# Side-chain changes in a nanobody against a PqqD family protein

This site asks a binder to cover aromatic and aliphatic side chains while satisfying the polar backbone and acidic groups among them. It spans strands, loops and helices of a PqqD family protein of the HPr-rel-A system from Desulfacinum, possibly a single domain. All structures and binding effects described here are computed, not measured.

Target sequence: MKREDGRWRANKSWVHPYEWDQTVLYHELSGDLHILSPIAEAVWRRLEEGPAATAELVNRVRGELDLQWTADLEEQVVALFQEMDASGLIERTFP

Starting nanobody: EVQLVESGGGLVQPGGSLRLSCAASGSTSGILLKAWYRQAPGKGRELVAGIFSSGGTFYADSVKGRFTISRDNAKNTLYLQMNSLRPEDTAVYYCAFYRPLGLLSRNLVYWGQGTLVTVSS

The predicted pose of the binder on its target:
Amino acid sequence: MKREDGRWRANKSWVHPYEWDQTVLYHELSGDLHILSPIAEAVWRRLEEGPAATAELVNRVRGELDLQWTADLEEQVVALFQEMDASGLIERTFP
Amino acid sequence: EVQLVESGGGLVQPGGSLRLSCAASGSTSGILLKAWYRQAPGKGRELVAGIFSSGGTFYADSVKGRFTISRDNAKNTLYLQMNSLRPEDTAVYYCAFYRPLGLLSRNLVYWGQGTLVTVSS
């Protein structure tokens, strides 16, 4: 699968958001609550609008947060998508 | 490390009230979310209510209007006021404190040992 063809979507079937000054996601099957970091929140909010490719999500985070971008930070942002997937909050979609 | 001890459970008739307490000891620096969960025999643990460090609250649909989460930061204590209790509220109730970890979505969670609430006529 090409990297540009990989897409993500929010797991809206089992994940319920609670929002105040922070966003918390409740996963109804695992019973877990997840407090979203600002980066994770930006990812979640973009995916609430619809599925997105990895590159789109990275660009959204970069544009929304005033962070000094480095290769290390980009790697951590990509790793975050995998952790959110492992927690059942988001998932890969394949054409 | 945070240690949590729940108290206030007991036997109560339908329509009655109870107030649960969760006393925390140890460092609570960085705790951003506190919650009550419950677990009935033979069932999974379910969210009851939560309170953000900034004061916002949220509730499971099954308890909205009957339960109130609150806190006393000076006493490092979380509360759950339970009114209009029903037999289906019978469960062991647990408090949980959440400390977020960096950029990751994972949280460090501290759990209490639980306090039993029984609602029966």

Numbering is sequential along each chain and follows no antibody scheme. Changes are always in the binder, and each mutant is built on and compared with the incumbent, the best design so far.

## L33->V

Binder L33, in CDR1, rests against target strand residues V24, L33 and I35. Valine is favored by the calculation, and this mutant becomes the incumbent. V33 touches only target I35, which binder L32 now also reaches. The shorter side chain may let the loop settle against the strand.

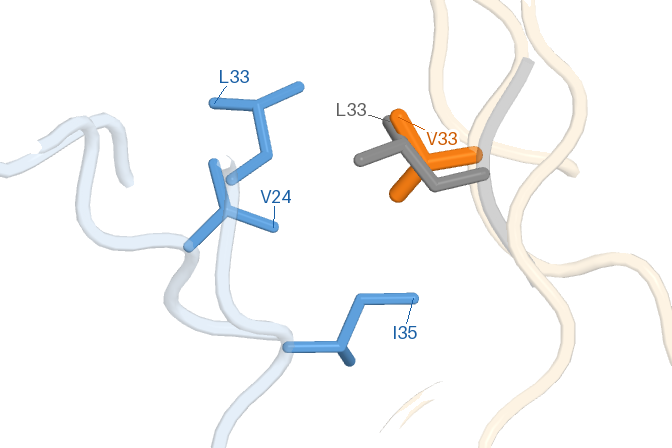
L33->V near target V24, L33 and I35, with the old side chain gray, the new one orange and target residues blue. Dashes in these pictures mark polar contacts in a single prediction; the text goes by what most predictions agree on, which may be fewer bonds.

## Y98->R

Y98 of CDR3 lies against target L33 and I35. The predicted effect is strongly negative. No reliable binding mode emerges, plausibly because a charge replaces a ring on a nonpolar patch.

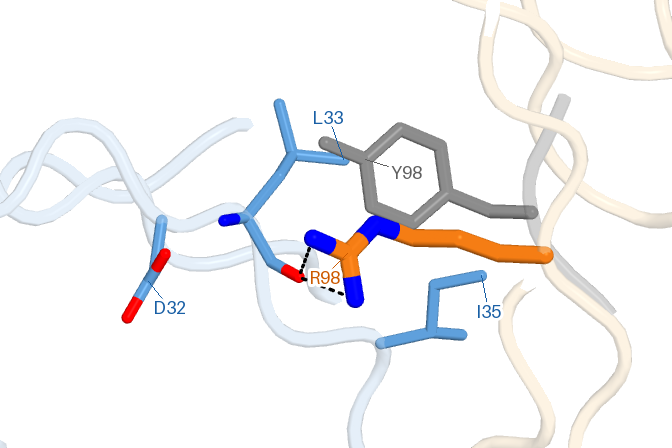
Y98->R beside target D32, L33 and I35.

## S105->I

In CDR3, S105 only grazes target I35, L36, A40, L80 and M84. The calculation is essentially indifferent to isoleucine, so serine stays. I105 meets target H34, E83 and M84 and forms backbone hydrogen bonds to H34 and E83. Why these contacts bring no advantage is unclear.

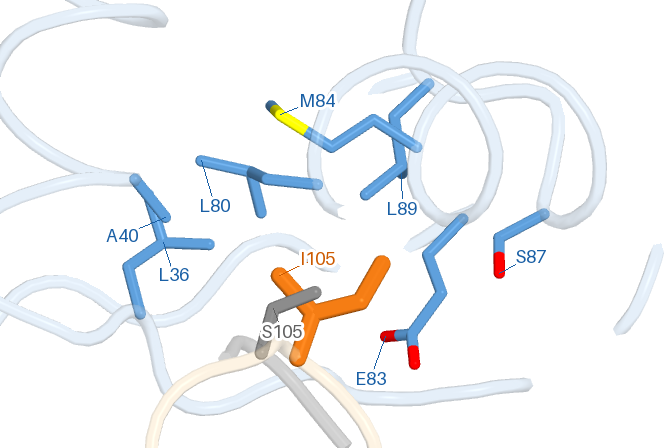
S105->I among target L36, A40, L80, E83, M84, S87 and L89.

## V33->M

Binder V33 contacts target I35. Methionine brings a large predicted loss and leaves the complex without a dependable model. Since valine also outperforms leucine, space here is probably limited.

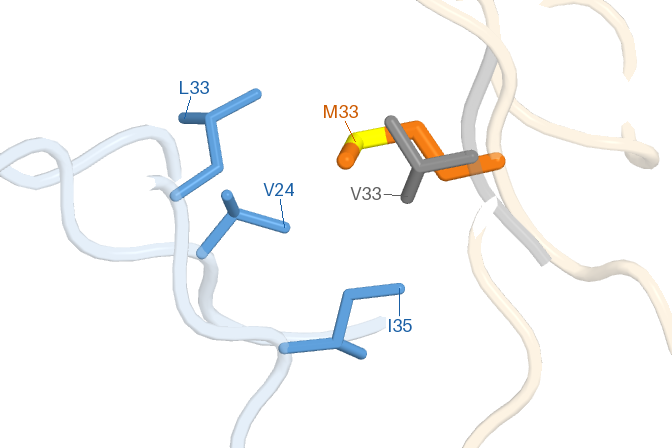
V33->M with target V24, L33 and I35.

## F52->Y

The CDR2 ring of F52 sits against target W20, Q22 and V24. Tyrosine is disfavored by the calculation. It keeps those contacts, adds target D21 and hydrogen-bonds to the backbone of target Y18 and Q22. These bonds may not repay the cost of stripping water from the hydroxyl.

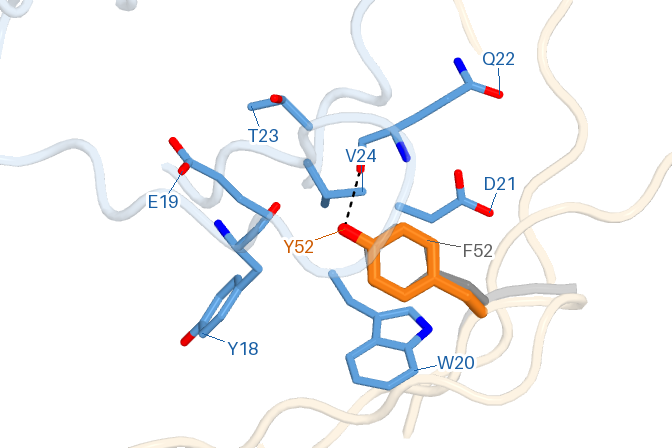
F52->Y alongside target Y18 through V24.

## F58->I and N107->Y

F58 in CDR2 covers target Y18 and V24, while N107 in CDR3 touches target I35. Together the changes produce a large predicted loss. Y107 hydrogen-bonds to target H34 and the L33 backbone, but I58 retains only Y18. Binder L47 loses its contact with target Y18 and its backbone bond to Y26. The framework side appears to loosen, though neither change can be blamed individually.

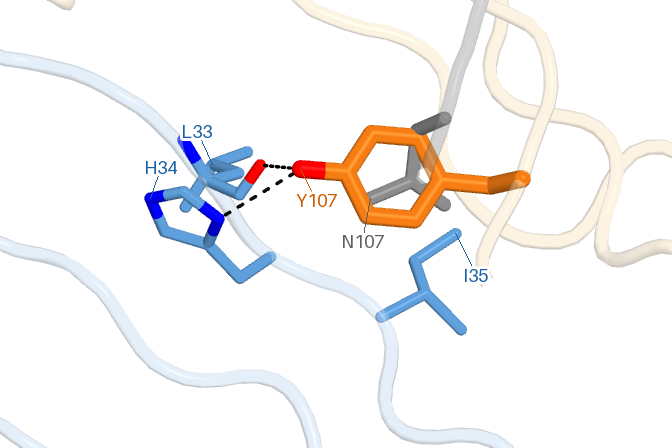
N107->Y next to target L33, H34 and I35.

## G56->D and Y59->L

In CDR2, G56 brushes target W20 and Y59 brushes target Y18. The pair is strongly disfavored by the calculation. D56 lies against W20, L59 has no persistent partner, and binder S54 loses its hydrogen bonds to target W20 and D21. Replacing glycine may distort the turn, or the new acid may repel D21, but the change at 59 could also contribute.

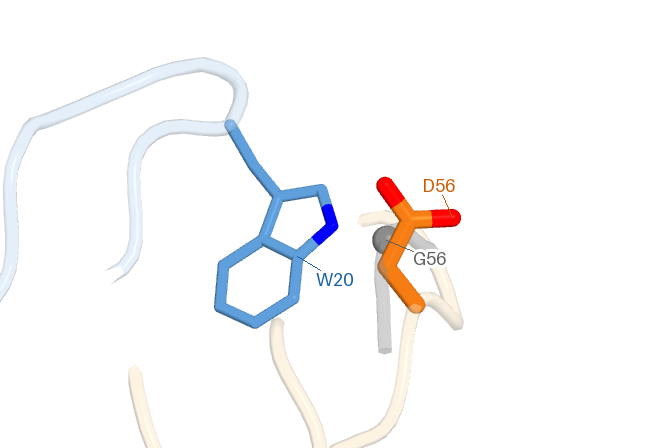
G56->D at target W20.

## F58->Y

This mutant adds a hydroxyl to the binder ring that covers target Y18 and V24. The predicted effect is sharply negative. No trustworthy pose is found, suggesting that the ring's tip has no room for a polar group.

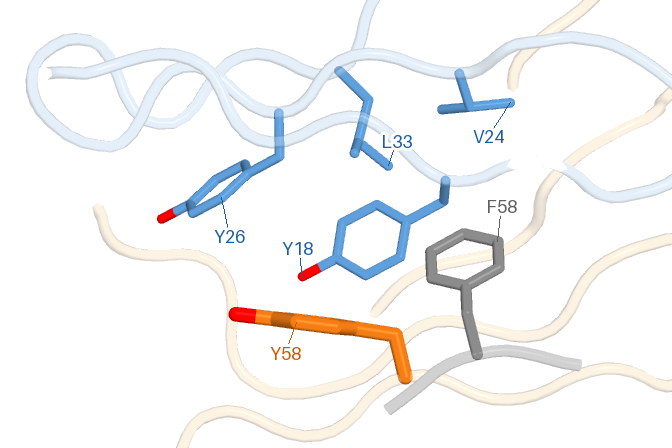
F58->Y with target Y18, V24, Y26 and L33.

## R106->P

R106 of CDR3 leans on target helix residue E83 and forms a salt bridge with it. Proline gives a predicted loss. It makes no lasting target contact, so the missing charge pair is a likely cause, perhaps compounded by a constrained backbone.

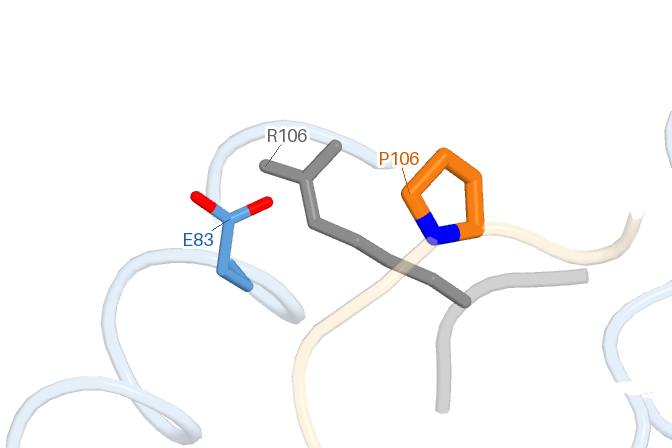
R106->P opposite target E83.

## A35->Y

Binder A35, in CDR1, makes only marginal contact with target L33. The calculation heavily disfavors tyrosine and yields no credible complex. The weak contact evidently need not mean free space, and the ring probably crowds the interface.

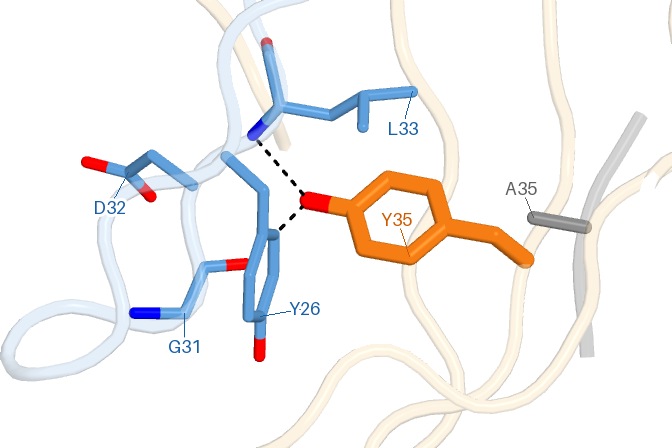
A35->Y near target Y26, G31, D32 and L33.

## V33->E and N107->V

Binder V33 and N107 both touch target I35. Changing them together brings a large predicted loss, and the pose becomes uncertain. A carboxylate beside a hydrophobic strand is a plausible liability, although its effect is not separated from that of V107.

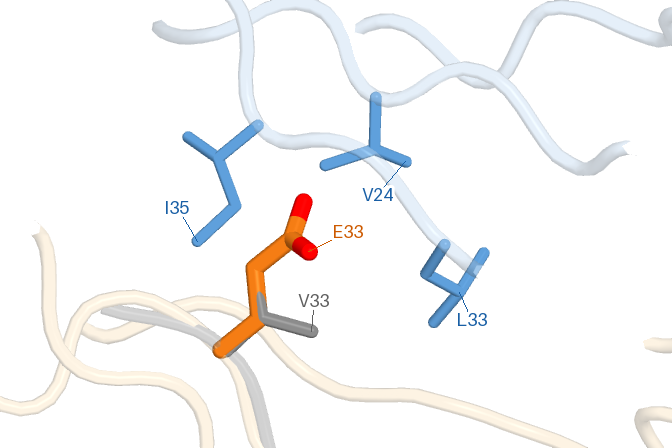
V33->E, laid onto the incumbent's pose, with target V24, L33 and I35.

## R106->Y

Tyrosine replaces the binder arginine that pairs with target E83. The predicted effect is negative. Like proline, Y106 finds no stable partner, which points to the lost interaction with E83 as the shared cause.

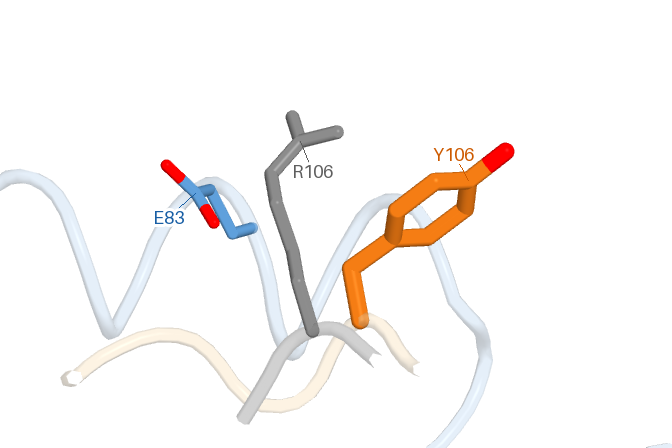
R106->Y facing target E83.

## L104->T

L104 in CDR3 lies on target helix residues L80 and E83. The predicted effect is about neutral, and leucine is retained. T104 hydrogen-bonds to E83 but leaves L80, while binder L103 loses its backbone bond to target S37. Gains and losses may roughly cancel.

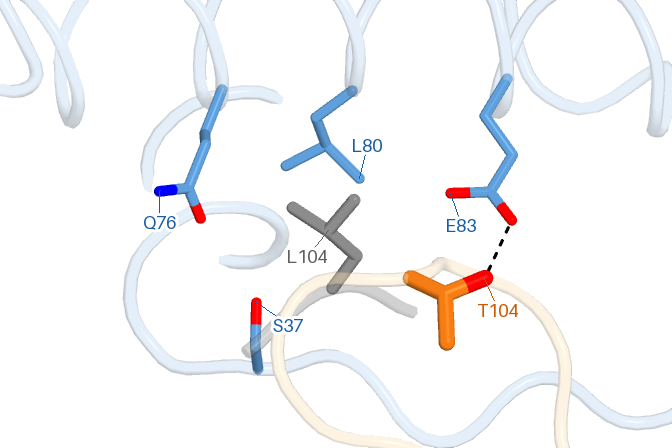
L104->T with target S37, Q76, L80 and E83.

## F58->L

Leucine takes the place of the binder phenylalanine over target Y18 and V24. A large predicted loss follows. L58 reaches only Y18, and binder Y37, L47 and F52 lose contacts with target L33, Y18 and Q22, respectively. Hydrophobicity alone seems insufficient, and the flat ring may help position its neighbors.

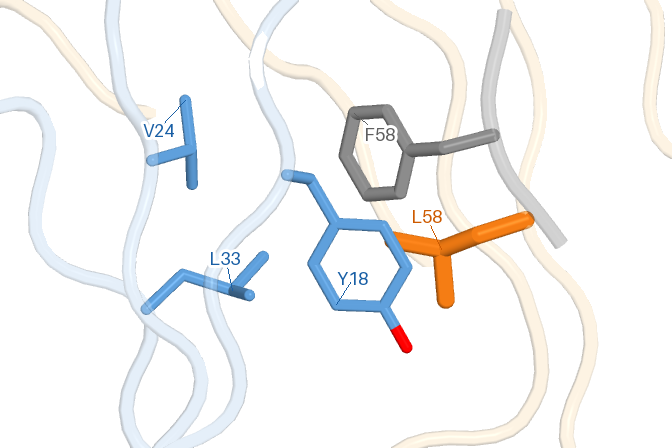
F58->L beside target Y18, V24 and L33.

## L104->F and S105->V

Binder L104 contacts target L80 and E83, whereas S105 only skims the nearby hydrophobic residues. The combination gives a predicted gain and becomes the incumbent. F104 lies on target A79 and E83. V105 nestles among target L36, E83, M84 and L89, its backbone hydrogen-bonding to H34 and E83. Better nonpolar coverage is a likely reason, but neither change is tested alone, and I105 makes the same backbone bonds without benefit.

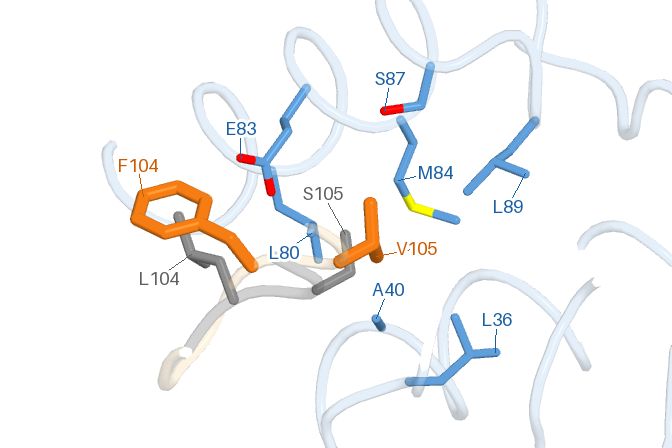
S105->V and L104->F with target L36, A40, L80, E83, M84, S87 and L89.

## F58->Y and Y59->W

Binder F58 spans target Y18 and V24, and Y59 scarcely reaches Y18. This mutant is strongly disfavored by the calculation. Y58 holds only Y18, and W59 has no consistent contact. The result agrees with F58->Y alone, so it says little about tryptophan at 59.

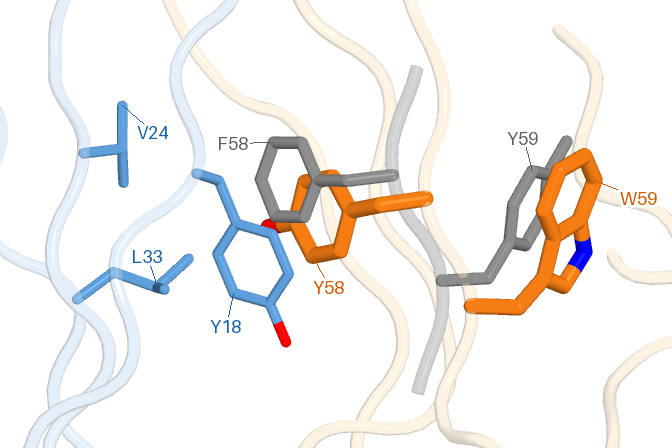
F58->Y and Y59->W near target Y18, V24 and L33.

## S54->V and G56->L

S54 in CDR2 hydrogen-bonds to target loop residues W20 and D21, and G56 lightly touches W20. The predicted effect is strongly negative. Both new side chains rest on W20, but the hydrogen bonds vanish and binder F52 loses its own W20 contact. Nonpolar bulk seems a poor substitute for a compact polar turn, though the two effects cannot be separated.

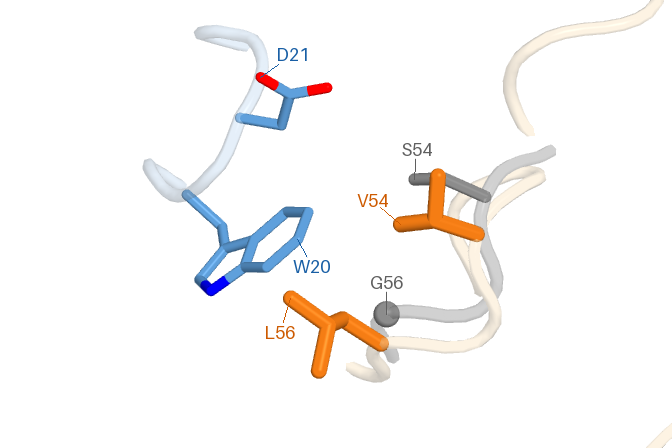
S54->V and G56->L at target W20 and D21.

## L103->R

L103 in CDR3 hydrogen-bonds through its backbone to target S37. Arginine yields a predicted gain and joins the incumbent. The backbone bond persists, and binder F104 now reaches target I39. The arginine side chain has no clear partner, so the contacts explain little, although it may suit a solvent-facing position better than leucine.

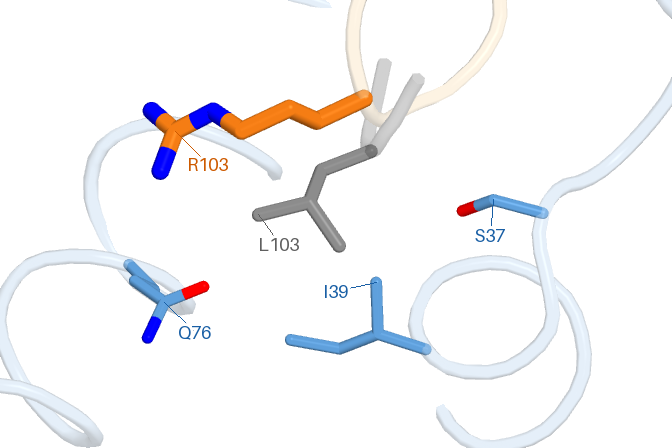
L103->R near target S37, I39 and Q76.

## G55->M and N107->T

G55 in CDR2 barely reaches target W20, and binder N107 touches target I35. The prediction is essentially unchanged, and neither change is kept. M55 finds no steady partner, while T107 contacts target H34 and I35 and hydrogen-bonds to the L33 backbone. Both changes may be tolerated, or their effects may offset.

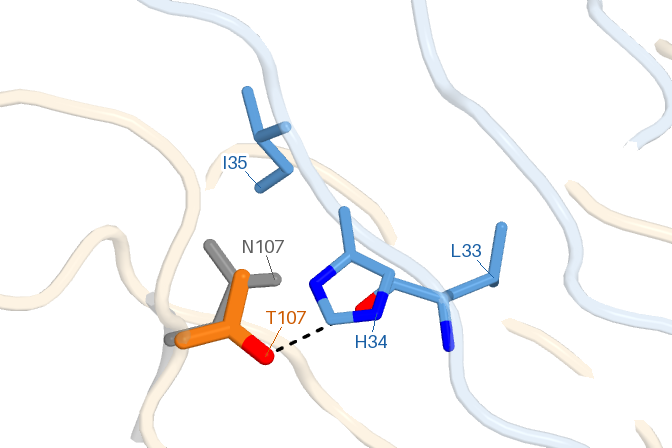
N107->T beside target L33, H34 and I35.

## The final design and what the target asks of a binder

The best design carries L33->V, L103->R, L104->F and S105->V. The calculation strongly favors it over the start and models its interface with confidence.

Final nanobody: EVQLVESGGGLVQPGGSLRLSCAASGSTSGILVKAWYRQAPGKGRELVAGIFSSGGTFYADSVKGRFTISRDNAKNTLYLQMNSLRPEDTAVYYCAFYRPLGRFVRNLVYWGQGTLVTVSS

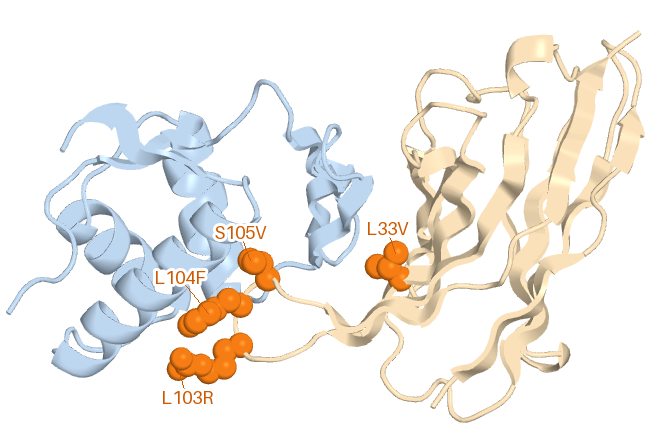
The whole final complex, with the target pale blue, the binder pale orange and side chains that differ from the start as orange spheres.

On the target's strands, the predictions favor closely fitted hydrophobic groups: a compact valine at binder 33 against target I35, binder Y98 over target L33, and phenylalanines at binder 52 and 58 around target Y18, W20 and V24. Binder A35 is best left small. Framework residues Y37 and L47, never varied, add hydrogen bonds to target G31 and Y26.

At the target's W20 and D21 loop, the predictions favor keeping the binder's hydrogen-bonding S54 and small G56. Toward the helices, they favor binder F104 and V105 as a pair, covering target I39, A79, L80 and M84 and nearby L36 and L89. Arginine is preferred at binder 106, beside target E83, and at 103, whose backbone bonds to target S37.

The predictions argue against extra length at binder 33, bulk at 35, charge at 98, hydroxyls on the rings at 52 and 58, and aliphatic replacements at 58. Added contacts or hydrogen bonds do not by themselves ensure a predicted gain.